Our target is a CopY family transcriptional regulator from Bacillota. The site takes in its N-terminal strand, neighbouring strands and loops, and the faces of several helices. The binder is a nanobody, numbered sequentially along its chain.

The target sequence: MLKKTQDYLSKRESQIMSIIYKKVKASVSEVQDELPDKVSYSTVRALLGILVDKGLLLYESVNKKYIYFLATPKENAEKFAIKDLINTFYNDSVEKAVVALLEYDKESLSDDVLDRLMDLINSRKDDQED

The starting nanobody: DVQLVESGGGLVQAGGSLGLSCAASGTSIRLYAVGWYRQAPGKQREMVATSSSDGVTLYADSAKGRFTISRDNAKNTVYLQMNSLKPEDTAVYYCNYVAIVLFGRIDKYWGQGTQVTVSS

Structure prediction before any mutation:
Amino acid sequence: MLKKTQDYLSKRESQIMSIIYKKVKASVSEVQDELPDKVSYSTVRALLGILVDKGLLLYESVNKKYIYFLATPKENAEKFAIKDLINTFYNDSVEKAVVALLEYDKESLSDDVLDRLMDLINSRKDDQED
Amino acid sequence: DVQLVESGGGLVQAGGSLGLSCAASGTSIRLYAVGWYRQAPGKQREMVATSSSDGVTLYADSAKGRFTISRDNAKNTVYLQMNSLKPEDTAVYYCNYVAIVLFGRIDKYWGQGTQVTVSS
């Protein structure tokens, strides 16, 4: 029997997670400095504690400061987010998701980027034929 | 299709020791941080210990120096060794991992729990 529960991040909690994703590691002060609004040190510390209790962050003591970082390695988190996106919006179709990305922002896909993507596709096909 | 199964709970005298196991299936624990949580009657579930996939550990203040979290990726199992047990450690112990957030959503996967009772 599957025991799964769902919870949601507040807007501020999501902002903090985004900051940690970008910085990889951060102190309370570093998170505070990156937030778009002025938020007190004690409030940021409390929110970081909530994120630790939710299982999203860990911390270690470095030079008498707590340094917070992702509980799940960033590359694994990225894989899970992509999987969830494809499941939610593209009915588990990787093909539909890739097509959508190629159409999303054609101007950001320079010829160099497209060539590199073609090389990756060809590499995957060669591996399958072996 | 992820499953987590805790085992090793039981009745133990104060000052004693108990080892818990959390066996995973349907995924590999080397990809995740795995945590131990506990819930005493009438209280909220609280973190006890967490182990990152890279071996970084974090302990609640109540557990520091007494509890040790470890993992065996080959057996796909996480352990919690509990020493110097106190009656206030009495609770149902759960292991979990958290799947990553999309659109602010957190999916938490829990085992069924194992009862630990510490008699005075």

Every structure and binding effect here is computed, not measured. Each variant builds on the reference, the best design so far. Replaced residues are always the binder's, and the residues they touch are the target's.

We begin with Tyr32→Met/Gly104→Ala. In CDR1, Tyr32 rests against target Phe80; in CDR3, Gly104 shares a backbone hydrogen bond with Leu9. The variant is predicted to bind more weakly. It cannot be placed reliably on the target, so contacts offer no explanation.

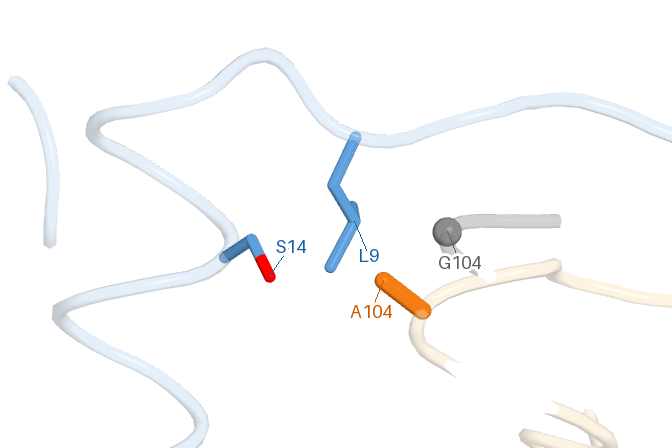
Gly104→Ala near target Leu9 and Ser14, with the old side chain gray, the new one orange and target residues blue. The close-ups each come from a single predicted structure, whose polar contacts are dashed; the text follows the consensus of the predictions, so the two can differ.

Next comes Val101→Ile/Tyr109→Asn, in CDR3, where the valine touches target Leu56 and the tyrosine touches Leu2 and Lys4. The predicted effect is negative. Again the modelled complex is too uncertain to tell us why.

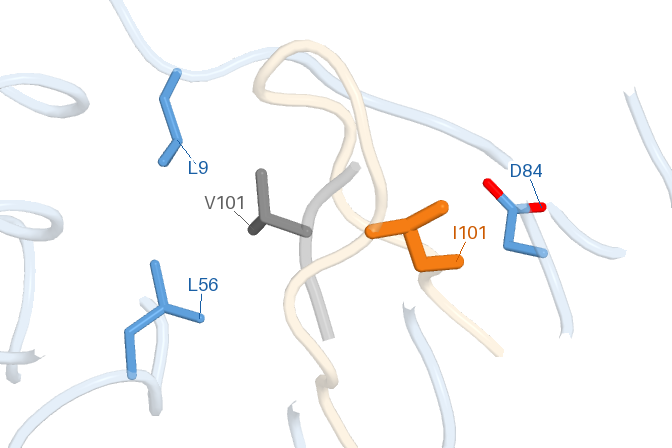
Val101→Ile near target Leu9, Leu56 and Asp84.

Consider Val56→Arg/Ile100→Leu. Val56, in CDR2, lies against target Phe69, while Ile100, in CDR3, has no stable partner. This variant is predicted to bind more tightly and becomes the reference. Arginine keeps the Phe69 contact and leucine reaches Leu9, although binder Tyr37 loses its hydrogen bond to Asp53. Added hydrophobic packing may help, but either replacement could be responsible.

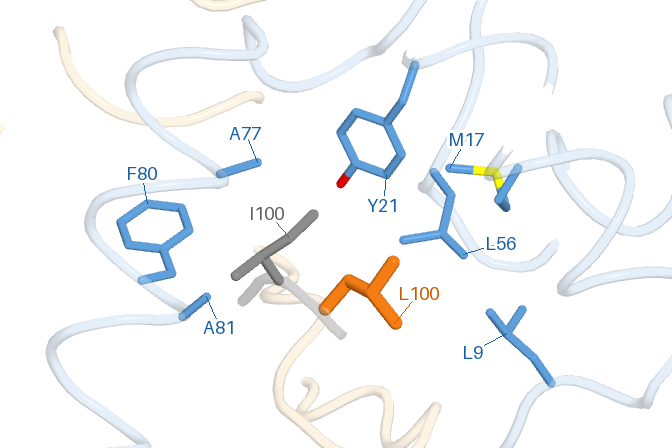
Ile100→Leu among target residues including Leu9, Met17 and Tyr21.

Now take Val101→Gly/Leu102→Ile, whose old side chains currently touch Asp84 and Leu85, respectively, on a target helix. The pair is predicted to be beneficial and is carried forward. Glycine only grazes Asp84, but Ile102 spreads across Asp84, Leu85, Thr88 and Phe89, and its backbone hydrogen-bonds to Asp84. Perhaps glycine's flexibility lets its branched neighbour settle against the helix.

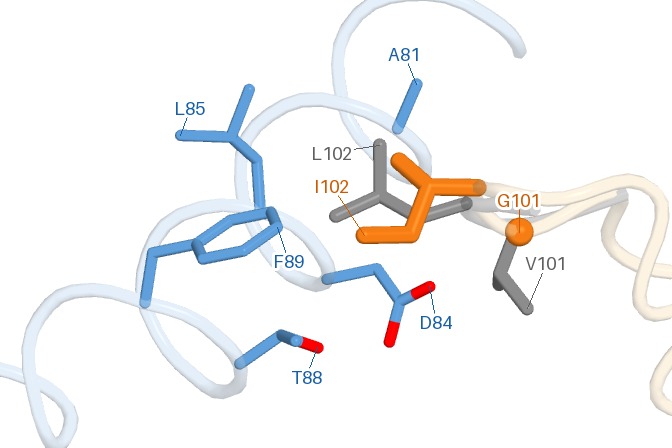
Val101→Gly/Leu102→Ile beside target Asp84, Leu85, Thr88 and Phe89.

In Leu31→Asp/Gly104→Ser/Tyr109→Met, the CDR1 leucine contacts target Asn76, the glycine pairs with Leu9, and the tyrosine covers Leu2 and Lys4. The combination is predicted to be neutral, so the reference stands. Asp31 preserves the Asn76 contacts, Ser104 adds Leu9 packing and a hydrogen bond to Ser14, and Met109 gives up Lys4. Gains and losses may cancel.

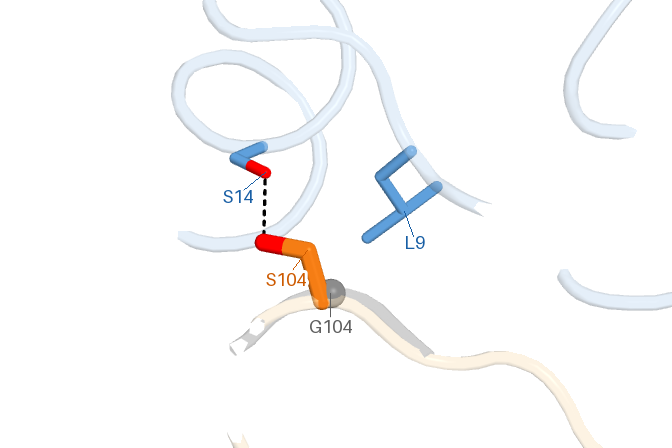
Gly104→Ser beside target Leu9 and Ser14.

What about Arg56→Trp/Ile106→Tyr? Arg56 touches target Phe69 and now forms a salt bridge with Glu60. Ile106, in CDR3, contacts Asp7, Tyr8, Leu9, Lys54 and Leu56. Predicted binding is about the same, and neither replacement is kept. Tryptophan trades the salt bridge for broader packing and a hydrogen bond to the Tyr59 backbone, while tyrosine loses Lys54 and Leu56. The larger rings seem merely to redistribute contacts.

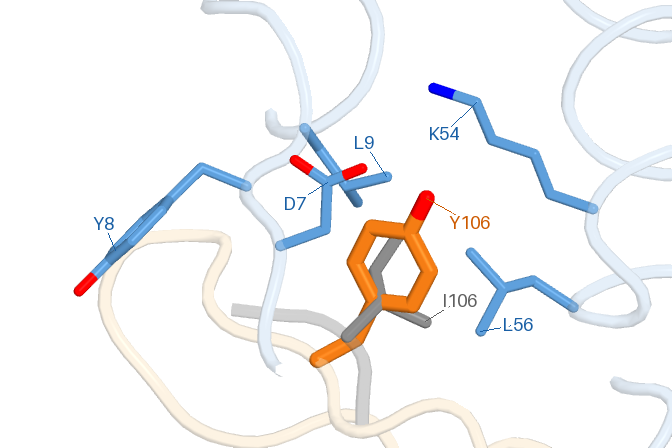
Ile106→Tyr with target Asp7, Tyr8, Leu9, Lys54 and Leu56.

Leu31→Met/Phe103→Met alters the residues lying against target Asn76 and Phe89. It is predicted to be harmless, without displacing the reference. Both methionines keep those partners, suggesting that a flexible hydrophobic chain can do either job.

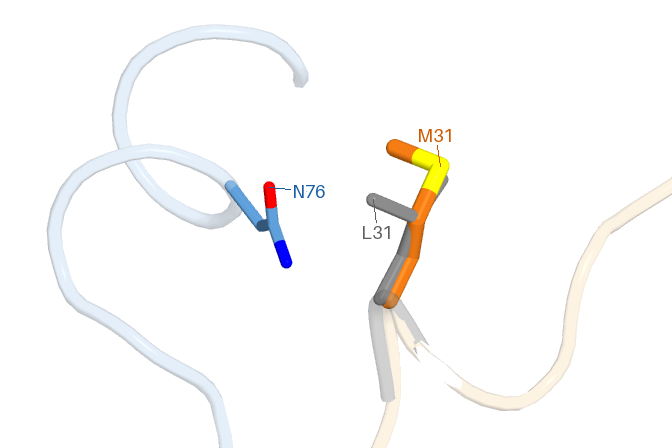
Leu31→Met beside target Asn76.

With Ile102→Pro/Gly104→Ser, we change the isoleucine spanning the target helix and the glycine bonded to Leu9. The variant is predicted to bind far more weakly. Pro102 retains only packing against Asp84, while serine again reaches Ser14. Proline is the likelier culprit: it has no backbone NH to donate, and the same serine appeared earlier in a neutral combination.

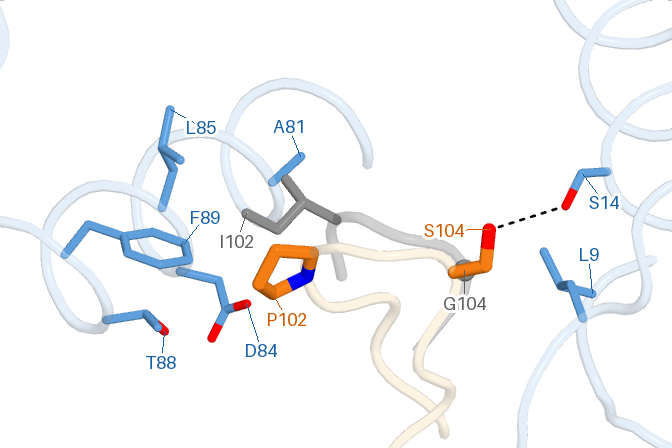
Ile102→Pro/Gly104→Ser with target Leu9, Ser14, Asp84, Leu85, Thr88 and Phe89.

Turn to Ala33→Gly/Asp107→Asn. The CDR1 alanine touches target Ala71; the CDR3 aspartate makes a salt bridge with Lys4 and a hydrogen bond to Gln6. The predicted effect is positive, giving a new reference. The Gly33 backbone hydrogen-bonds to Ala71 and Thr72, and binder Ser52 and Ser53 also engage Ala71. Asn107 hydrogen-bonds to Lys4 and Gln6 and touches Phe80, which binder Tyr32 releases. Removing a methyl group may let the backbones approach, though the two replacements are not tested separately.

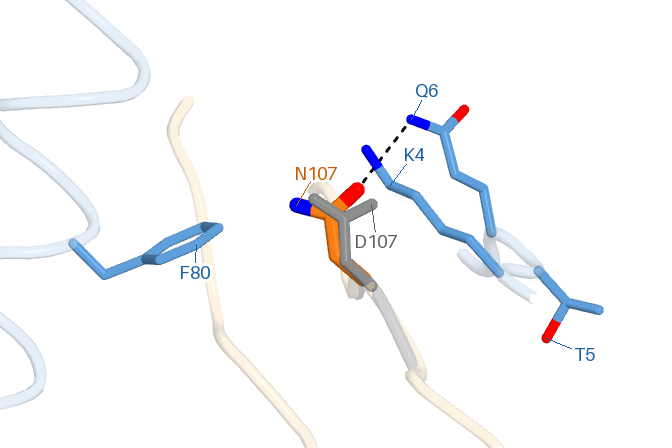
Asp107→Asn with target Lys4, Thr5, Gln6 and Phe80.

Tyr32→Gly/Thr57→Ala/Gly101→Asp involves residues that only brush the target: Tyr32 at Ala71 and Thr72, Thr57 at Leu58, and Gly101 at Phe80 and Asp84. It is predicted to be strongly deleterious. Gly32 and Ala57 remain marginal, Asp101 finds no lasting partner, and the binder's N-terminus loses target Leu2. Repulsion from target Asp84 or a looser CDR1 might contribute, but the contacts do not settle it.

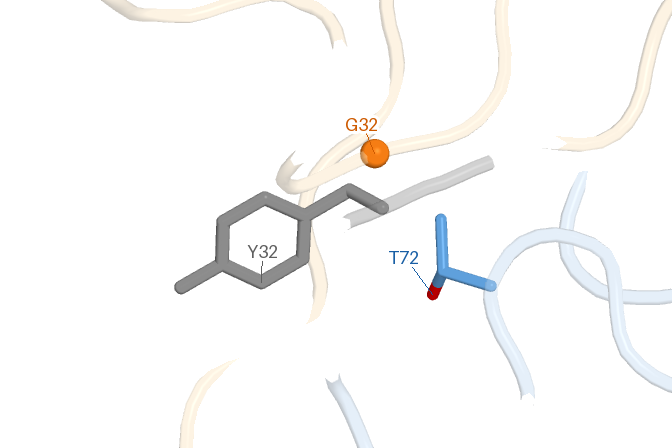
Tyr32→Gly near target Thr72.

In Ile29→Leu/Arg30→Ser/Ile106→Leu, the two CDR1 residues have no persistent contacts, while Ile106 touches target Asp7, Tyr8, Leu9 and Leu56. The set is predicted to be helpful, and all three are kept. Leu29 and Ser30 remain unengaged. Leu106 holds the backbone bond to Asp7 and sits against Asp7, Lys54 and Leu56. Elsewhere, binder Tyr32 regains Phe80 and binder Arg105 leans on Asp84. The benefit could reflect repacking or an indirect change in loop shape.

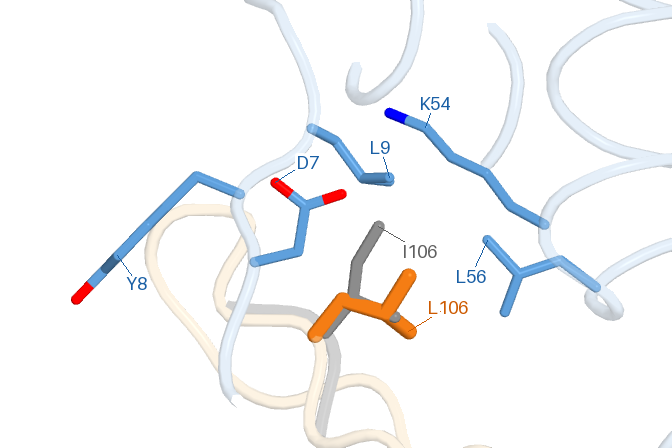
Ile106→Leu with target Asp7, Tyr8, Leu9, Lys54 and Leu56.

Next is Thr50→Ile/Phe103→Met, where the CDR2 threonine touches target Leu58 and the phenylalanine touches Phe89. The predicted effect is neutral, leaving the reference in place. Ile50 adds Val52, while Met103 only skims Tyr8 and Phe89, so one change may offset the other.

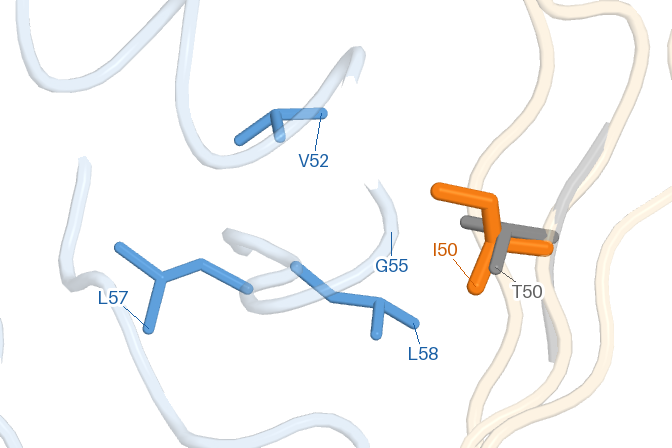
Thr50→Ile near target Val52, Gly55, Leu57 and Leu58.

Thr50→Lys/Ser53→Ile changes that threonine against target Leu58, plus a serine that touches Pro73 and shares a backbone bond with Ala71. Much weaker binding is predicted. Lys50 hydrogen-bonds to the Val52 backbone, but Ile53 loses the Ala71 bond, and binder Ser52 loses its packing. Isoleucine may crowd a close backbone approach, or lysine's charge may suit its hydrophobic surroundings poorly.

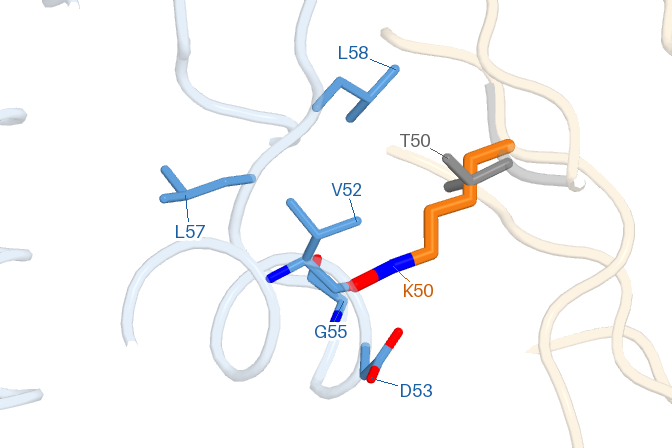
Thr50→Lys near target Val52, Asp53 and Leu58.

Now consider Asn107→Asp/Lys108→Ser. The asparagine contacts target Lys4 and Gln6; the lysine pairs with the Thr5 backbone and forms a salt bridge with Asp7. Predicted binding hardly changes, and the reference stays. Asp107 restores the Lys4 salt bridge, while Ser108 keeps only the backbone bond. One ion pair appears to substitute for another.

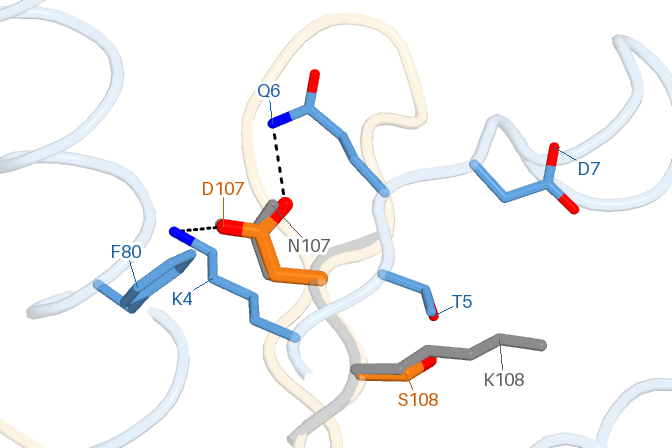
Asn107→Asp/Lys108→Ser with target Lys4, Thr5, Gln6, Asp7 and Phe80.

Tyr32→Arg/Thr50→Ile replaces the side chains resting on target Phe80 and Leu58. It is predicted to be neutral and is set aside. Ile50 again adds Val52, and Arg32 leaves Phe80, which binder Asn107 picks up, possibly compensating.

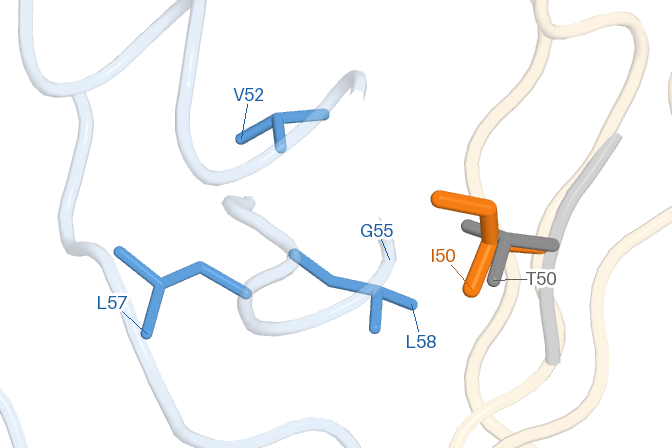
Thr50→Ile beside target Val52, Gly55, Leu57 and Leu58.

In Thr50→Leu/Gly104→Lys, the old residues contact target Leu58 and the Leu9 backbone. The variant is predicted to bind about as tightly as the reference, which we retain. Leu50 adds Val52 and Gly55; Lys104 keeps the backbone bond and lies along Leu9 and Ser14. Binder Tyr32 and Arg105 lose packing, perhaps cancelling these gains.

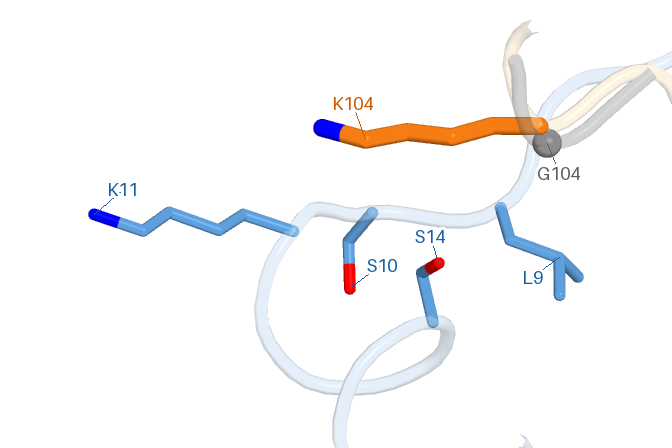
Gly104→Lys near target Leu9, Ser10, Lys11 and Ser14.

Take Leu31→Lys/Tyr32→Lys/Ile102→Thr, where the old residues touch target Asn76, Phe80 and the helix from Asp84 to Phe89, respectively. The combination is predicted to be harmless but is not adopted. Lys31 keeps its backbone bond, and Lys32 makes only glancing contacts. Thr102 loses Thr88 and Phe89, yet touches Leu85 and hydrogen-bonds to Asp84 through both backbone and side chain. That polar contact may make up for reduced packing.

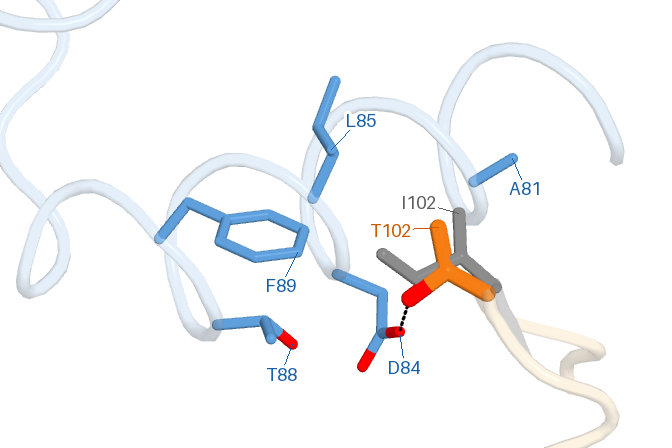
Ile102→Thr beside target Asp84, Leu85, Thr88 and Phe89.

The best design overall therefore carries Ile29→Leu/Arg30→Ser/Ala33→Gly/Val56→Arg/Ile100→Leu/Val101→Gly/Leu102→Ile/Ile106→Leu/Asp107→Asn. It is predicted to bind far more tightly than the starting nanobody, with a confidently modelled interface.

Its sequence: DVQLVESGGGLVQAGGSLGLSCAASGTSLSLYGVGWYRQAPGKQREMVATSSSDGRTLYADSAKGRFTISRDNAKNTVYLQMNSLKPEDTAVYYCNYVALGIFGRLNKYWGQGTQVTVSS

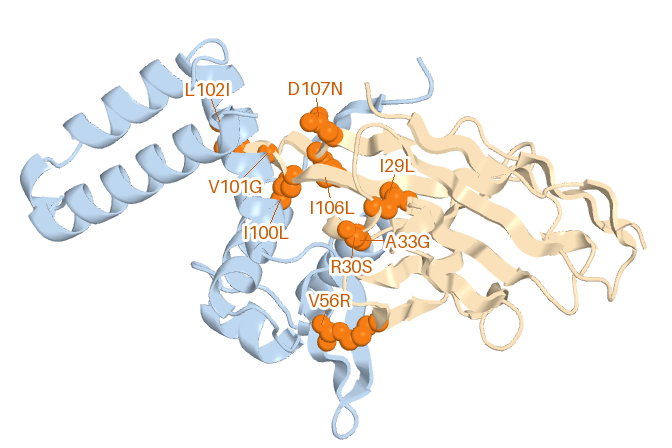
The whole final complex, with the target pale blue, the binder pale orange and side chains that differ from the start as orange spheres.

So what does this target want? The predictions favor a binder running alongside its N-terminal strand, with binder positions 104, 106, 108 and 110 making backbone bonds to target Leu9, Asp7, Thr5 and Lys3. Side chains here have some latitude: the best design uses an aliphatic leucine at 106, and asparagine or aspartate at 107 can engage target Lys4 and Gln6.

Toward the helices, the favored combination is binder Leu100 against target Leu9, Met17 and Tyr21, glycine at 101, and a branched residue at 102 whose backbone can bond to target Asp84. Near target Ala71, the predictions favor small residues at binder 33 and 53. Uncharged side chains suit binder 50, and binder Arg56 complements target Glu60.

They disfavor the combinations containing proline at 102, aspartate at 101 with glycine at 32, or lysine at 50 with isoleucine at 53, though blame within each remains an inference. Extra contacts alone often leave predicted binding unchanged, so preserve the backbone hydrogen bonds and fit the side chains around them.